The target is a bacterial short-chain dehydrogenase.

Target sequence: MGRLANKYAVITGATGGVGRAACRLFCAEGASVVGVDIRGDAGAQLESELTGEGHDFEFRTVDVSSEDQVNDLAATVAGRRSVDIVYNNAGAILGRGILQSSVEDWDRIHNINSKSVFLMIRAFAPRMTNPGGAIVNTSSAGGAVAIPNMSIYGAAKAGVVMLSRVAAVDLAPGIRVNALVPGLIDTAMPRSFVASLPDEQQDAVLEGMKAQHLVGRLGRPEEVAAAALFLASDEASFVTGSAMFVDGGATVM

Starting binder sequence: EVVVLSVDDANNFPMIMRTLSKKYRALQEAKEEDSDEDIEERIEEIIEIYDHAHEFVEEFAEENR

In silico complex, binder last:
């Protein structure tokens, strides 16, 4: 029996590295999964892959910063059966100094990174009526430590942690709410960045990225998905209002 | 410009910039202790990498839209 046997899950950011890993893992553990992302073509490919492997998976193209699209998603998905798990995993980034950032920058980052979490919780929590409901929200190591020129991003991601704490209070005892705090994850982006540097600089930058972590390497998407799986499962029945760091020790230093 | 990415790529970019910022700070501290022309050159190199990273992230997002 799988760790999510007969659970119904919604995962946002489904086409990213961690999102794909989570969709596959949750399905493999017995969940029916609705993957959500703005990238329709990547979503269709993921759906073909997972259904071709025999998984109970469906993809939906949704902009989670849109109240109307989120409400429509919840009505459609939860109209079929009560939702057990919501894993909020969408993101946007801006690297800009605090004095050079505009109000429009603030609004756009917060709409995607923090307000979207609020919109999803508000839309889905009333439709999570089975025992063992769980919400997992993705924060960031960049919301836990100060990084130059990441003020708006950092504020939004730190806000996800507090939003998760208060939502855990407001939705108790029926729904647990926890945050994940990932570090640097081995995906196409860090690899492509290193490859874009002159050859003589590549090793030093890559070693610097690894050295940020006590475990001496970047994390794998599957390692973050495993933490999300635990928090979403009934094994975490006494875990709510918590922030779980999946960062290889990067933020303790 | 605000760049929309997967959550892992959006999270990865700040962590890459943290790596570069830490290296920059370490070189500045080394410069204050030991004047060395090689340290100055390495500082200039890290600044160039830092500036390149800002262009890179926008290009990466466009290619993976």
């Amino acid at each position: 029996m799988g760790r999510l046997a007969n659970k119904y899950a919604v995962i946002t950011g489904a086409t990213g590295g961690v999102g794909r890993a989570a969709c596959r893992l949750f399905c493999a553990e017995g969940a029916s999964v609705v993957g959500v992302d703005i990238r329709g073509d990547a979503g269709a490919q993921l759906e073909s892959e997972l259904t071709g492997e025999g998984h109970d998976f469906e993809f939906r193209t949704v902009d989670v910063s849109s109240e109307d699209q989120v409400n429509d998603l919840a009505a459609t998905v939860a109209g079929r059966r009560s939702v057990d798990i919501v894993y909020n995993n969408a993101g946007a980034i801006l690297g800009r100094g605090i004095l050079q950032s505009s109000v429009e920058d603030w609004d756009r980052i917060h709409n995607i990174n923090s307000k979207s979490v609020f919109l999803m919780i508000r839309a889905f929590a009333p439709r999570m009526t089975n025992p063992g409901g769980a919400i997992v929200n993705t924060s960031s190591a960049g919301g836990a430590v100060a990084i130059p020129n990441m003020s708006i991003y950092g504020a939004a991601k730190a806000g996800v942690v507090m939003l998760s704490r208060v939502a855990a209070v407001d939705l108790a005892p029926g729904i647990r709410v926890n945050a994940l705090v990932p570090g640097l994850i081995d995906t196409a982006m860090p690899r492509s960045f290193v490859a874009s540097l002159p050859d003589e600089q590549q090793d030093a930058v890559l070693e610097g990225m690894k050295a940020q972590h006590l475990v001496g390497r970047l994390g794998r998407p599957e390692e973050v998905a495993a933490a999300a799986l635990f928090l979403a499962s009934d094994e975490a029945s006494f875990v709510t209002g918590s922030a779980m760091f999946v960062d290889g020790g990067a933020t303790v230093m | 410009e605000v760049v929309v990415l997967s959550v892992d790529d959006a999270n990865n970019f700040p962590m890459i910039m943290r790596t570069l910022s830490k290296k920059y700070r370490a070189l500045q501290e080394a410069k204050e202790e030991d004047s060395d022309e090689d340290i100055e050159e390495r500082i200039e190199e890290i600044i160039e990498i830092y500036d390149h990273a800002h262009e890179f992230v926008e290009e990466f997002a466009e290619e993976n839209r």

All structures and binding effects described here are predicted by computation, and none has been measured.

## Design 1: positions 7, 11 and 60

Swapping binder valine 7 to serine, asparagine 11 to leucine and phenylalanine 60 to glutamine greatly reduces predicted binding relative to the starting binder, which remains the reference. Leu11 cannot make the side-chain hydrogen bonds that Asn11 forms with target Ser140 and the backbone of Pro182 and Gly183. Ser7 hydrogen-bonds to target Asn89 but leaves Ala90 and Thr138, while Gln60 gives up the packing against target Ala188, Met189 and Ser192. Any of these changes could contribute.

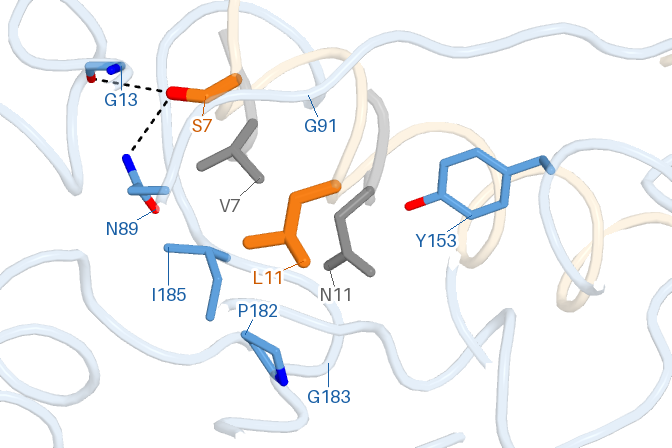
Asparagine 11 to leucine and valine 7 to serine, with old side chains in gray, new ones in orange and target residues, including Asn89, Pro182 and Gly183, in blue. In every panel, a dashed line is a polar contact in that particular model; the discussion ignores those that don't recur across predictions.

## Design 2: position 14

Changing proline 14 to leucine leaves predicted binding about the same. In the binder's first helix, Leu14 keeps proline's contacts with target Ile93, Met150 and Tyr153 and also reaches Ala141, Gly142 and Ile147. The site appears to have room for a larger nonpolar side chain without rewarding it. Proline stays.

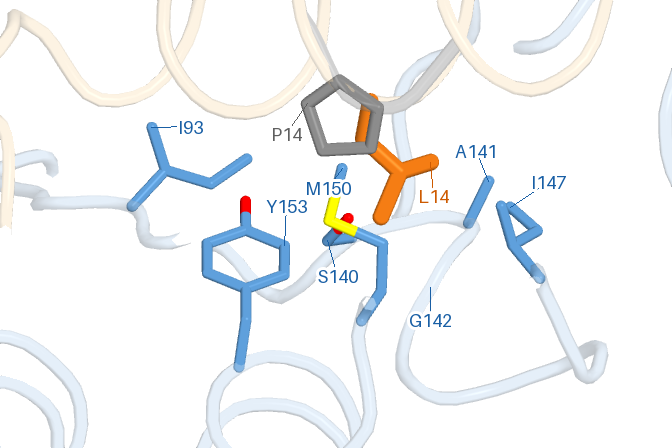
Proline 14 to leucine, among target Ile93, Ala141, Ile147, Met150 and Tyr153.

## Design 3: positions 1, 21 and 60

Together, glutamate 1 to serine, serine 21 to tyrosine and phenylalanine 60 to tryptophan give a predicted gain. Residue 1 only grazes the target in either form. Tyr21 rests on target Pro148, and Trp60 on Ala188, Met189 and Ser192, just as their predecessors do. Larger aromatic side chains may cover these patches better, though no single swap can be credited. This design becomes the reference.

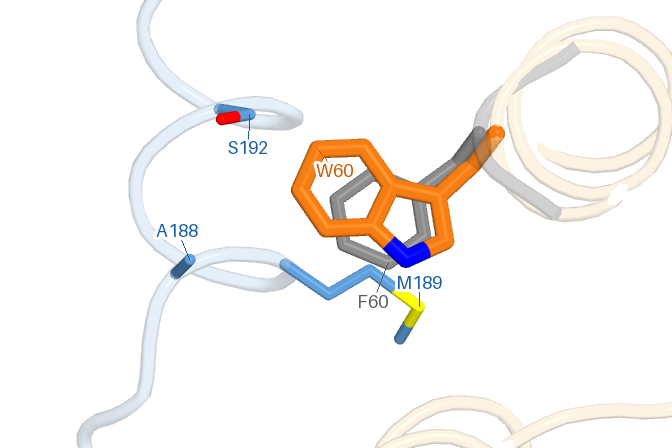
Phenylalanine 60 to tryptophan, beside target Ala188, Met189 and Ser192.

## Design 4: position 23

With lysine 23 swapped to methionine, predicted binding is improved. Lys23, on the first helix, has no lasting target contact, whereas Met23 lies against Ala204 and Val205 on a target helix. Binder Leu20 now meets Val205 too. A flexible, uncharged side chain probably suits this nonpolar patch better than lysine does. Met23 joins the reference.

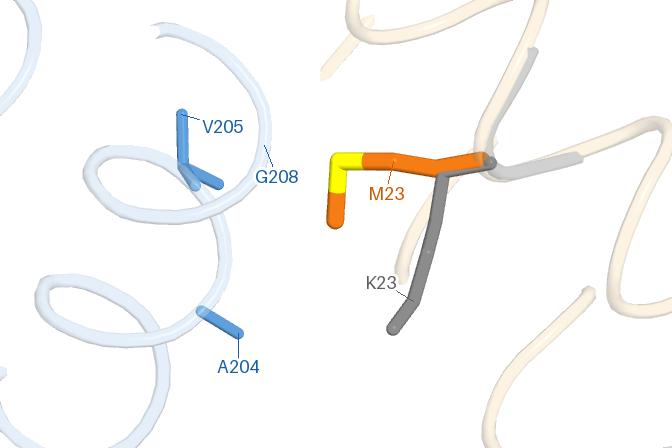
Lysine 23 to methionine, near target Ala204, Val205 and Gly208.

## Design 5: positions 14, 19 and 60

Combining proline 14 to valine, threonine 19 to alanine and tryptophan 60 to tyrosine leaves predicted binding essentially unchanged. Val14 adds contact with target Ile147, Ala19 loses threonine's hydrogen bond to target Gln212, and Tyr60 no longer reaches target Ala188. These effects may each be small, or they may cancel. None of the swaps is kept.

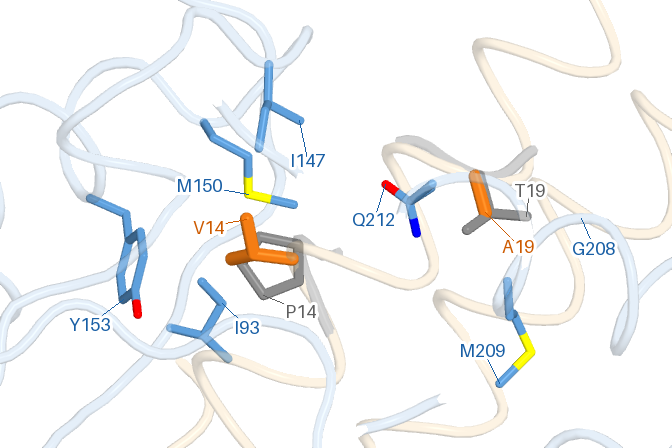
Proline 14 to valine and threonine 19 to alanine, with target Ile147, Met150, Met209 and Gln212.

## Design 6: positions 3, 9 and 13

Valine 3 to tryptophan, aspartate 9 to alanine and phenylalanine 13 to tryptophan bring a predicted loss. In the binder's N-terminal loop, Val3 forms a backbone hydrogen bond with target Ile93; Trp3 loses it and sits against Leu94. Ala9 still touches target Met189, while Trp13 trades target Met150 for Ile93 and Met189. Binder Val2 also loses packing, so the added bulk may displace the loop. The reference stands.

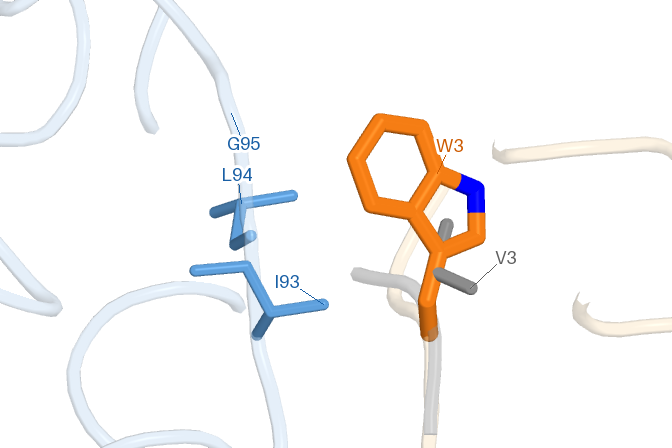
Valine 3 to tryptophan, alongside target Ile93, Leu94 and Gly95.

## Design 7: position 10

Swapping alanine 10 to threonine reduces predicted binding. Thr10 keeps alanine's contacts with target Gly91 and Ala92 and its backbone hydrogen bond to Tyr153, and even adds packing against that tyrosine. However, binder Val3 loses its hold on target Ile93. A branched side chain here may fit only at the neighboring loop's expense, and alanine is retained.

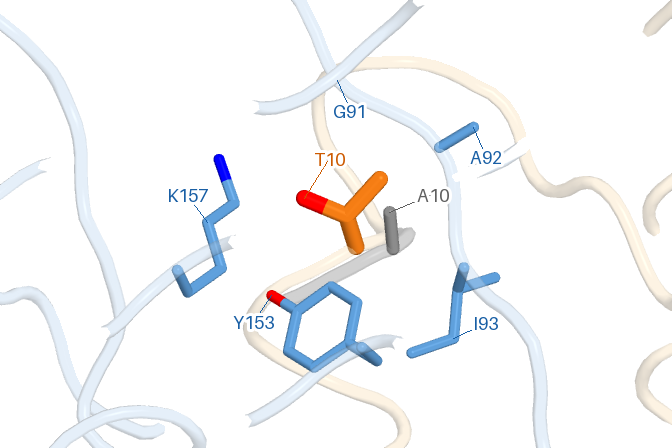
Alanine 10 to threonine, near target Gly91, Ala92, Ile93 and Tyr153.

## Design 8: position 54

Histidine 54 to tyrosine makes little difference to predicted binding. From the binder's second helix, either ring rests against target Gly95. Tyr54 gains a hydrogen bond to target Asn149 as binder Tyr50 loses its own, which suggests an even exchange. The reference keeps histidine.

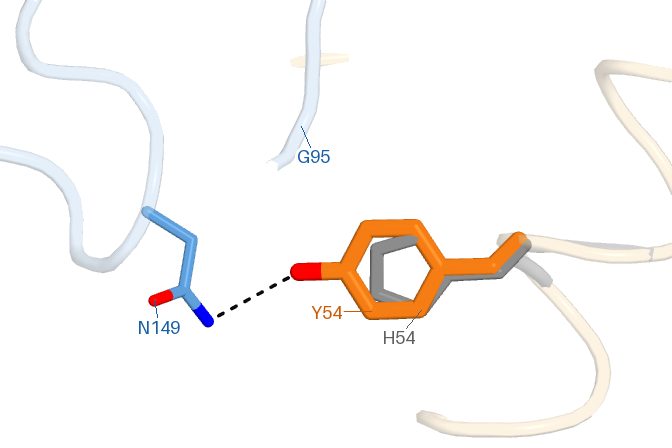
Histidine 54 to tyrosine, with target Gly95 and Asn149.

## Design 9: position 2

After a swap of valine 2 to leucine, predicted binding holds roughly steady. This loop residue still lies against target Leu94, Arg108 and Ile109, although it no longer touches Asp105. Either aliphatic side chain seems adequate, and valine stays.

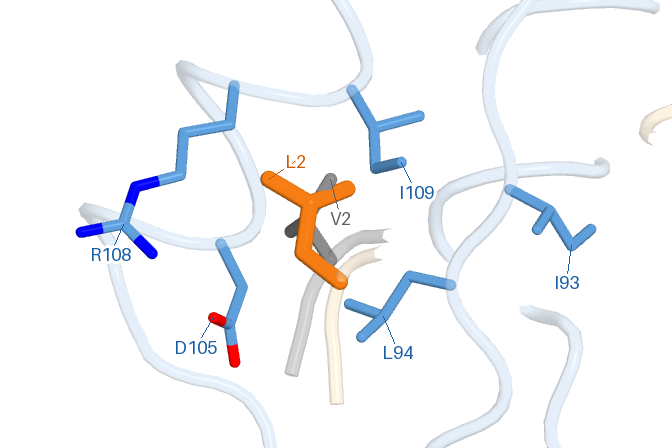
Valine 2 to leucine, beside target Leu94, Asp105, Arg108 and Ile109.

## Design 10: positions 5, 6 and 18

Changing leucine 5 to tyrosine, serine 6 to isoleucine and arginine 18 to alanine produces a predicted loss. Tyr5 adds a backbone hydrogen bond with target Ile93, and Ile6 meets target Ala92 and Ile112, but nearby binder Val2 sheds contacts. Arg18 lies along target Val145, Ile147 and Gln212, hydrogen-bonding to Gln212 and the Ala250 backbone; Ala18 touches only Ile147. Losing arginine's reach is a plausible cause, as is disturbing the loop. The swaps are dropped.

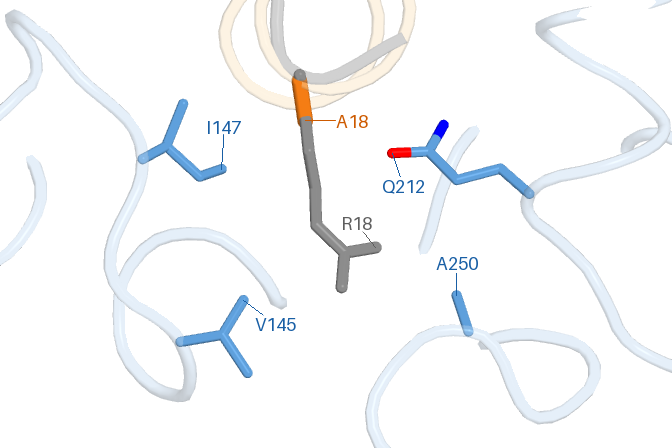
Arginine 18 to alanine, with target Val145, Ile147, Gln212 and Ala250.

## Design 11: positions 13, 17 and 18

With phenylalanine 13 to leucine, methionine 17 to isoleucine and arginine 18 to tyrosine, predicted binding is reduced. Leu13 keeps target Met150 and adds Ile93, while Ile17 exchanges target Met150 for Ile147. Tyr18 preserves arginine's packing partners but not its hydrogen bonds, and binder Met15 and Thr19 lose theirs to target Gln212. This polar network may therefore matter, although position 18 is not tested alone. The reference is retained.

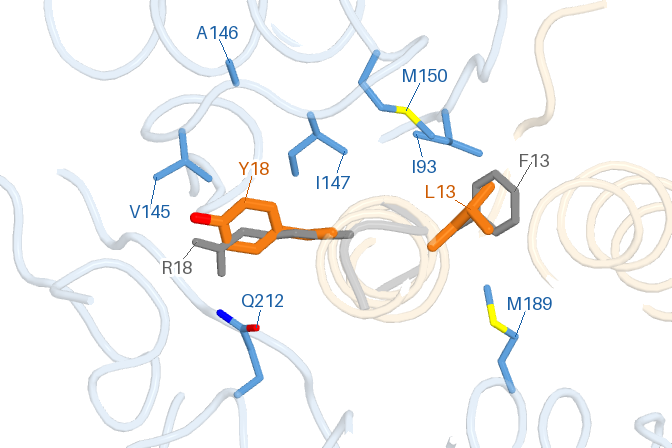
Arginine 18 to tyrosine and phenylalanine 13 to leucine, among target Ile93, Val145, Ile147, Met150 and Gln212.

## Design 12: position 11

Asparagine 11 to aspartate causes a large predicted loss. Hydrogen bonds to target Ser140 and the Gly183 backbone give way to a hydrogen bond with Tyr153 and a salt bridge with Lys157. Binder Val3 also comes away from target Ile93. Aspartate resembles asparagine in shape but, like leucine in design 1, lacks a side-chain hydrogen-bond donor. The site seems to prefer a neutral amide even over a salt bridge, and Asn11 stays.

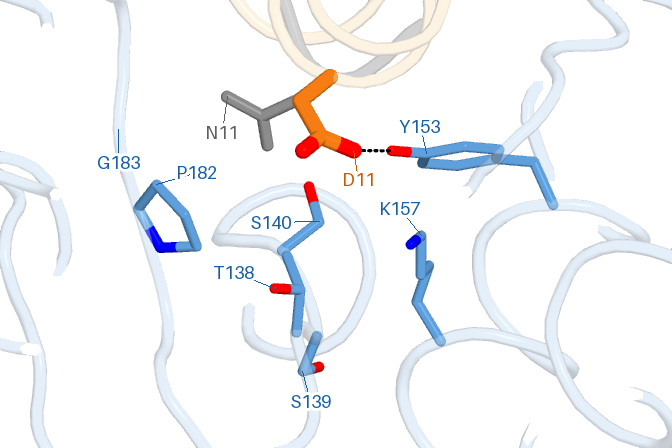
Asparagine 11 to aspartate, near target Ser140, Tyr153, Lys157 and Gly183.

## Design 13: position 7

Swapping valine 7 to glycine leaves predicted binding about level. Val7 sits against target Asn89, Ala90 and Thr138, whereas Gly7 makes only glancing contact. Valine's packing apparently contributes little, which hints that the loss in design 1 arises elsewhere. The swap is not carried forward.

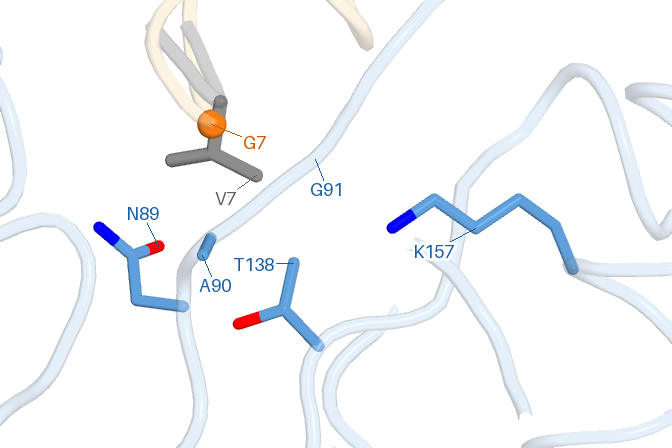
Valine 7 to glycine, beside target Asn89, Ala90 and Thr138.

## Design 14: positions 8, 12 and 19

Aspartate 8 to tryptophan, asparagine 12 to tyrosine and threonine 19 to tyrosine sharply reduce predicted binding. In the reference, Asp8 hydrogen-bonds to the target backbone at Gly17 and Val18, Asn12 to target Thr187 and the Ile185 backbone, and Thr19 to target Gln212. The altered binder cannot be placed reliably, so its contacts are unknown. Large rings may simply not fit where compact polar groups sit. All three swaps are discarded.

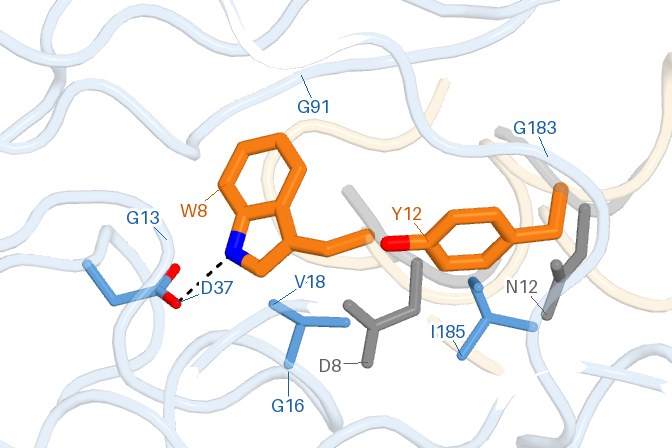
Asparagine 12 to tyrosine and aspartate 8 to tryptophan, with target Gly16, Val18, Gly183 and Ile185.

## Design 15: position 9

Changing aspartate 9 to leucine results in a predicted loss. Both side chains touch target Met189, so the local contact does not explain it. Binder Val2 loses target Leu94 and Asp105, and Val3 loses its packing against Ile93, suggesting an indirect effect on the loop. Aspartate remains.

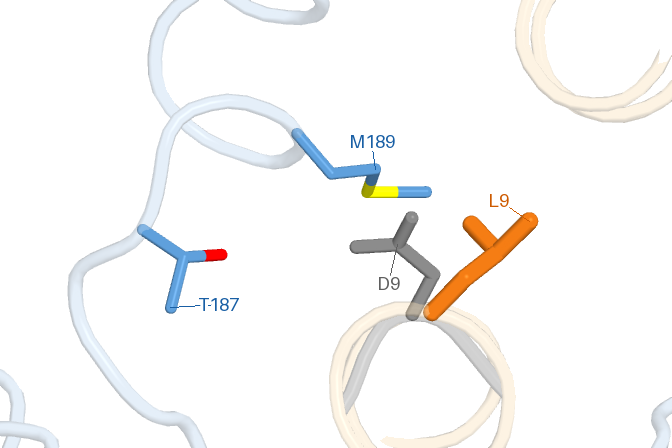
Aspartate 9 to leucine, near target Thr187 and Met189.

## What the predictions favor

The best binder overall is design 4. It carries glutamate 1 to serine, serine 21 to tyrosine, lysine 23 to methionine and phenylalanine 60 to tryptophan. Its predicted binding is improved over the start, and its interface is modelled with confidence.

Final binder sequence: SVVVLSVDDANNFPMIMRTLYKMYRALQEAKEEDSDEDIEERIEEIIEIYDHAHEFVEEWAEENR

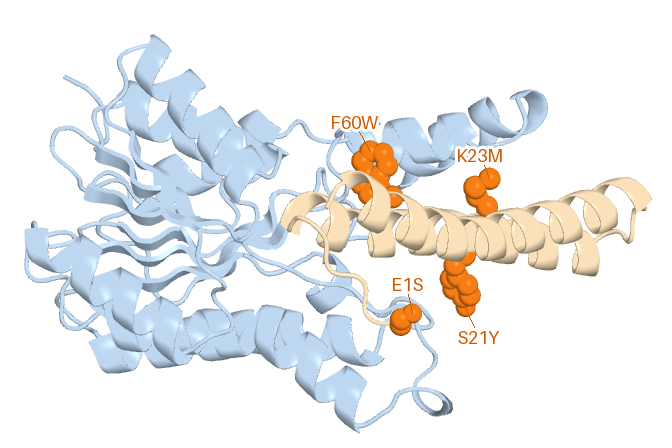
The final complex, with the target in pale blue, the binder in pale orange and side chains that differ from the start as orange spheres.

The binder's first helix carries most of the interface. The predictions favor compact polar side chains that hydrogen-bond to the target backbone, most clearly Asn11. Combined swaps suggest the same for Asp8 and Asn12, and support a long hydrogen-bond donor, Arg18, near target Gln212. Alanine is preferred to threonine at position 10, and aspartate to leucine at position 9.

Around this center, the predictions favor nonpolar coverage: methionine at 23 against target Ala204 and Val205, and possibly large aromatics at 21 and 60. Positions 2, 7, 14 and 54 tolerate the single swaps tried, without benefit. The changes to avoid are removing the amide at 11, crowding 8, 12 and 19 together with large rings, and making swaps that pull the binder's N-terminal loop away from target Ile93 and Leu94.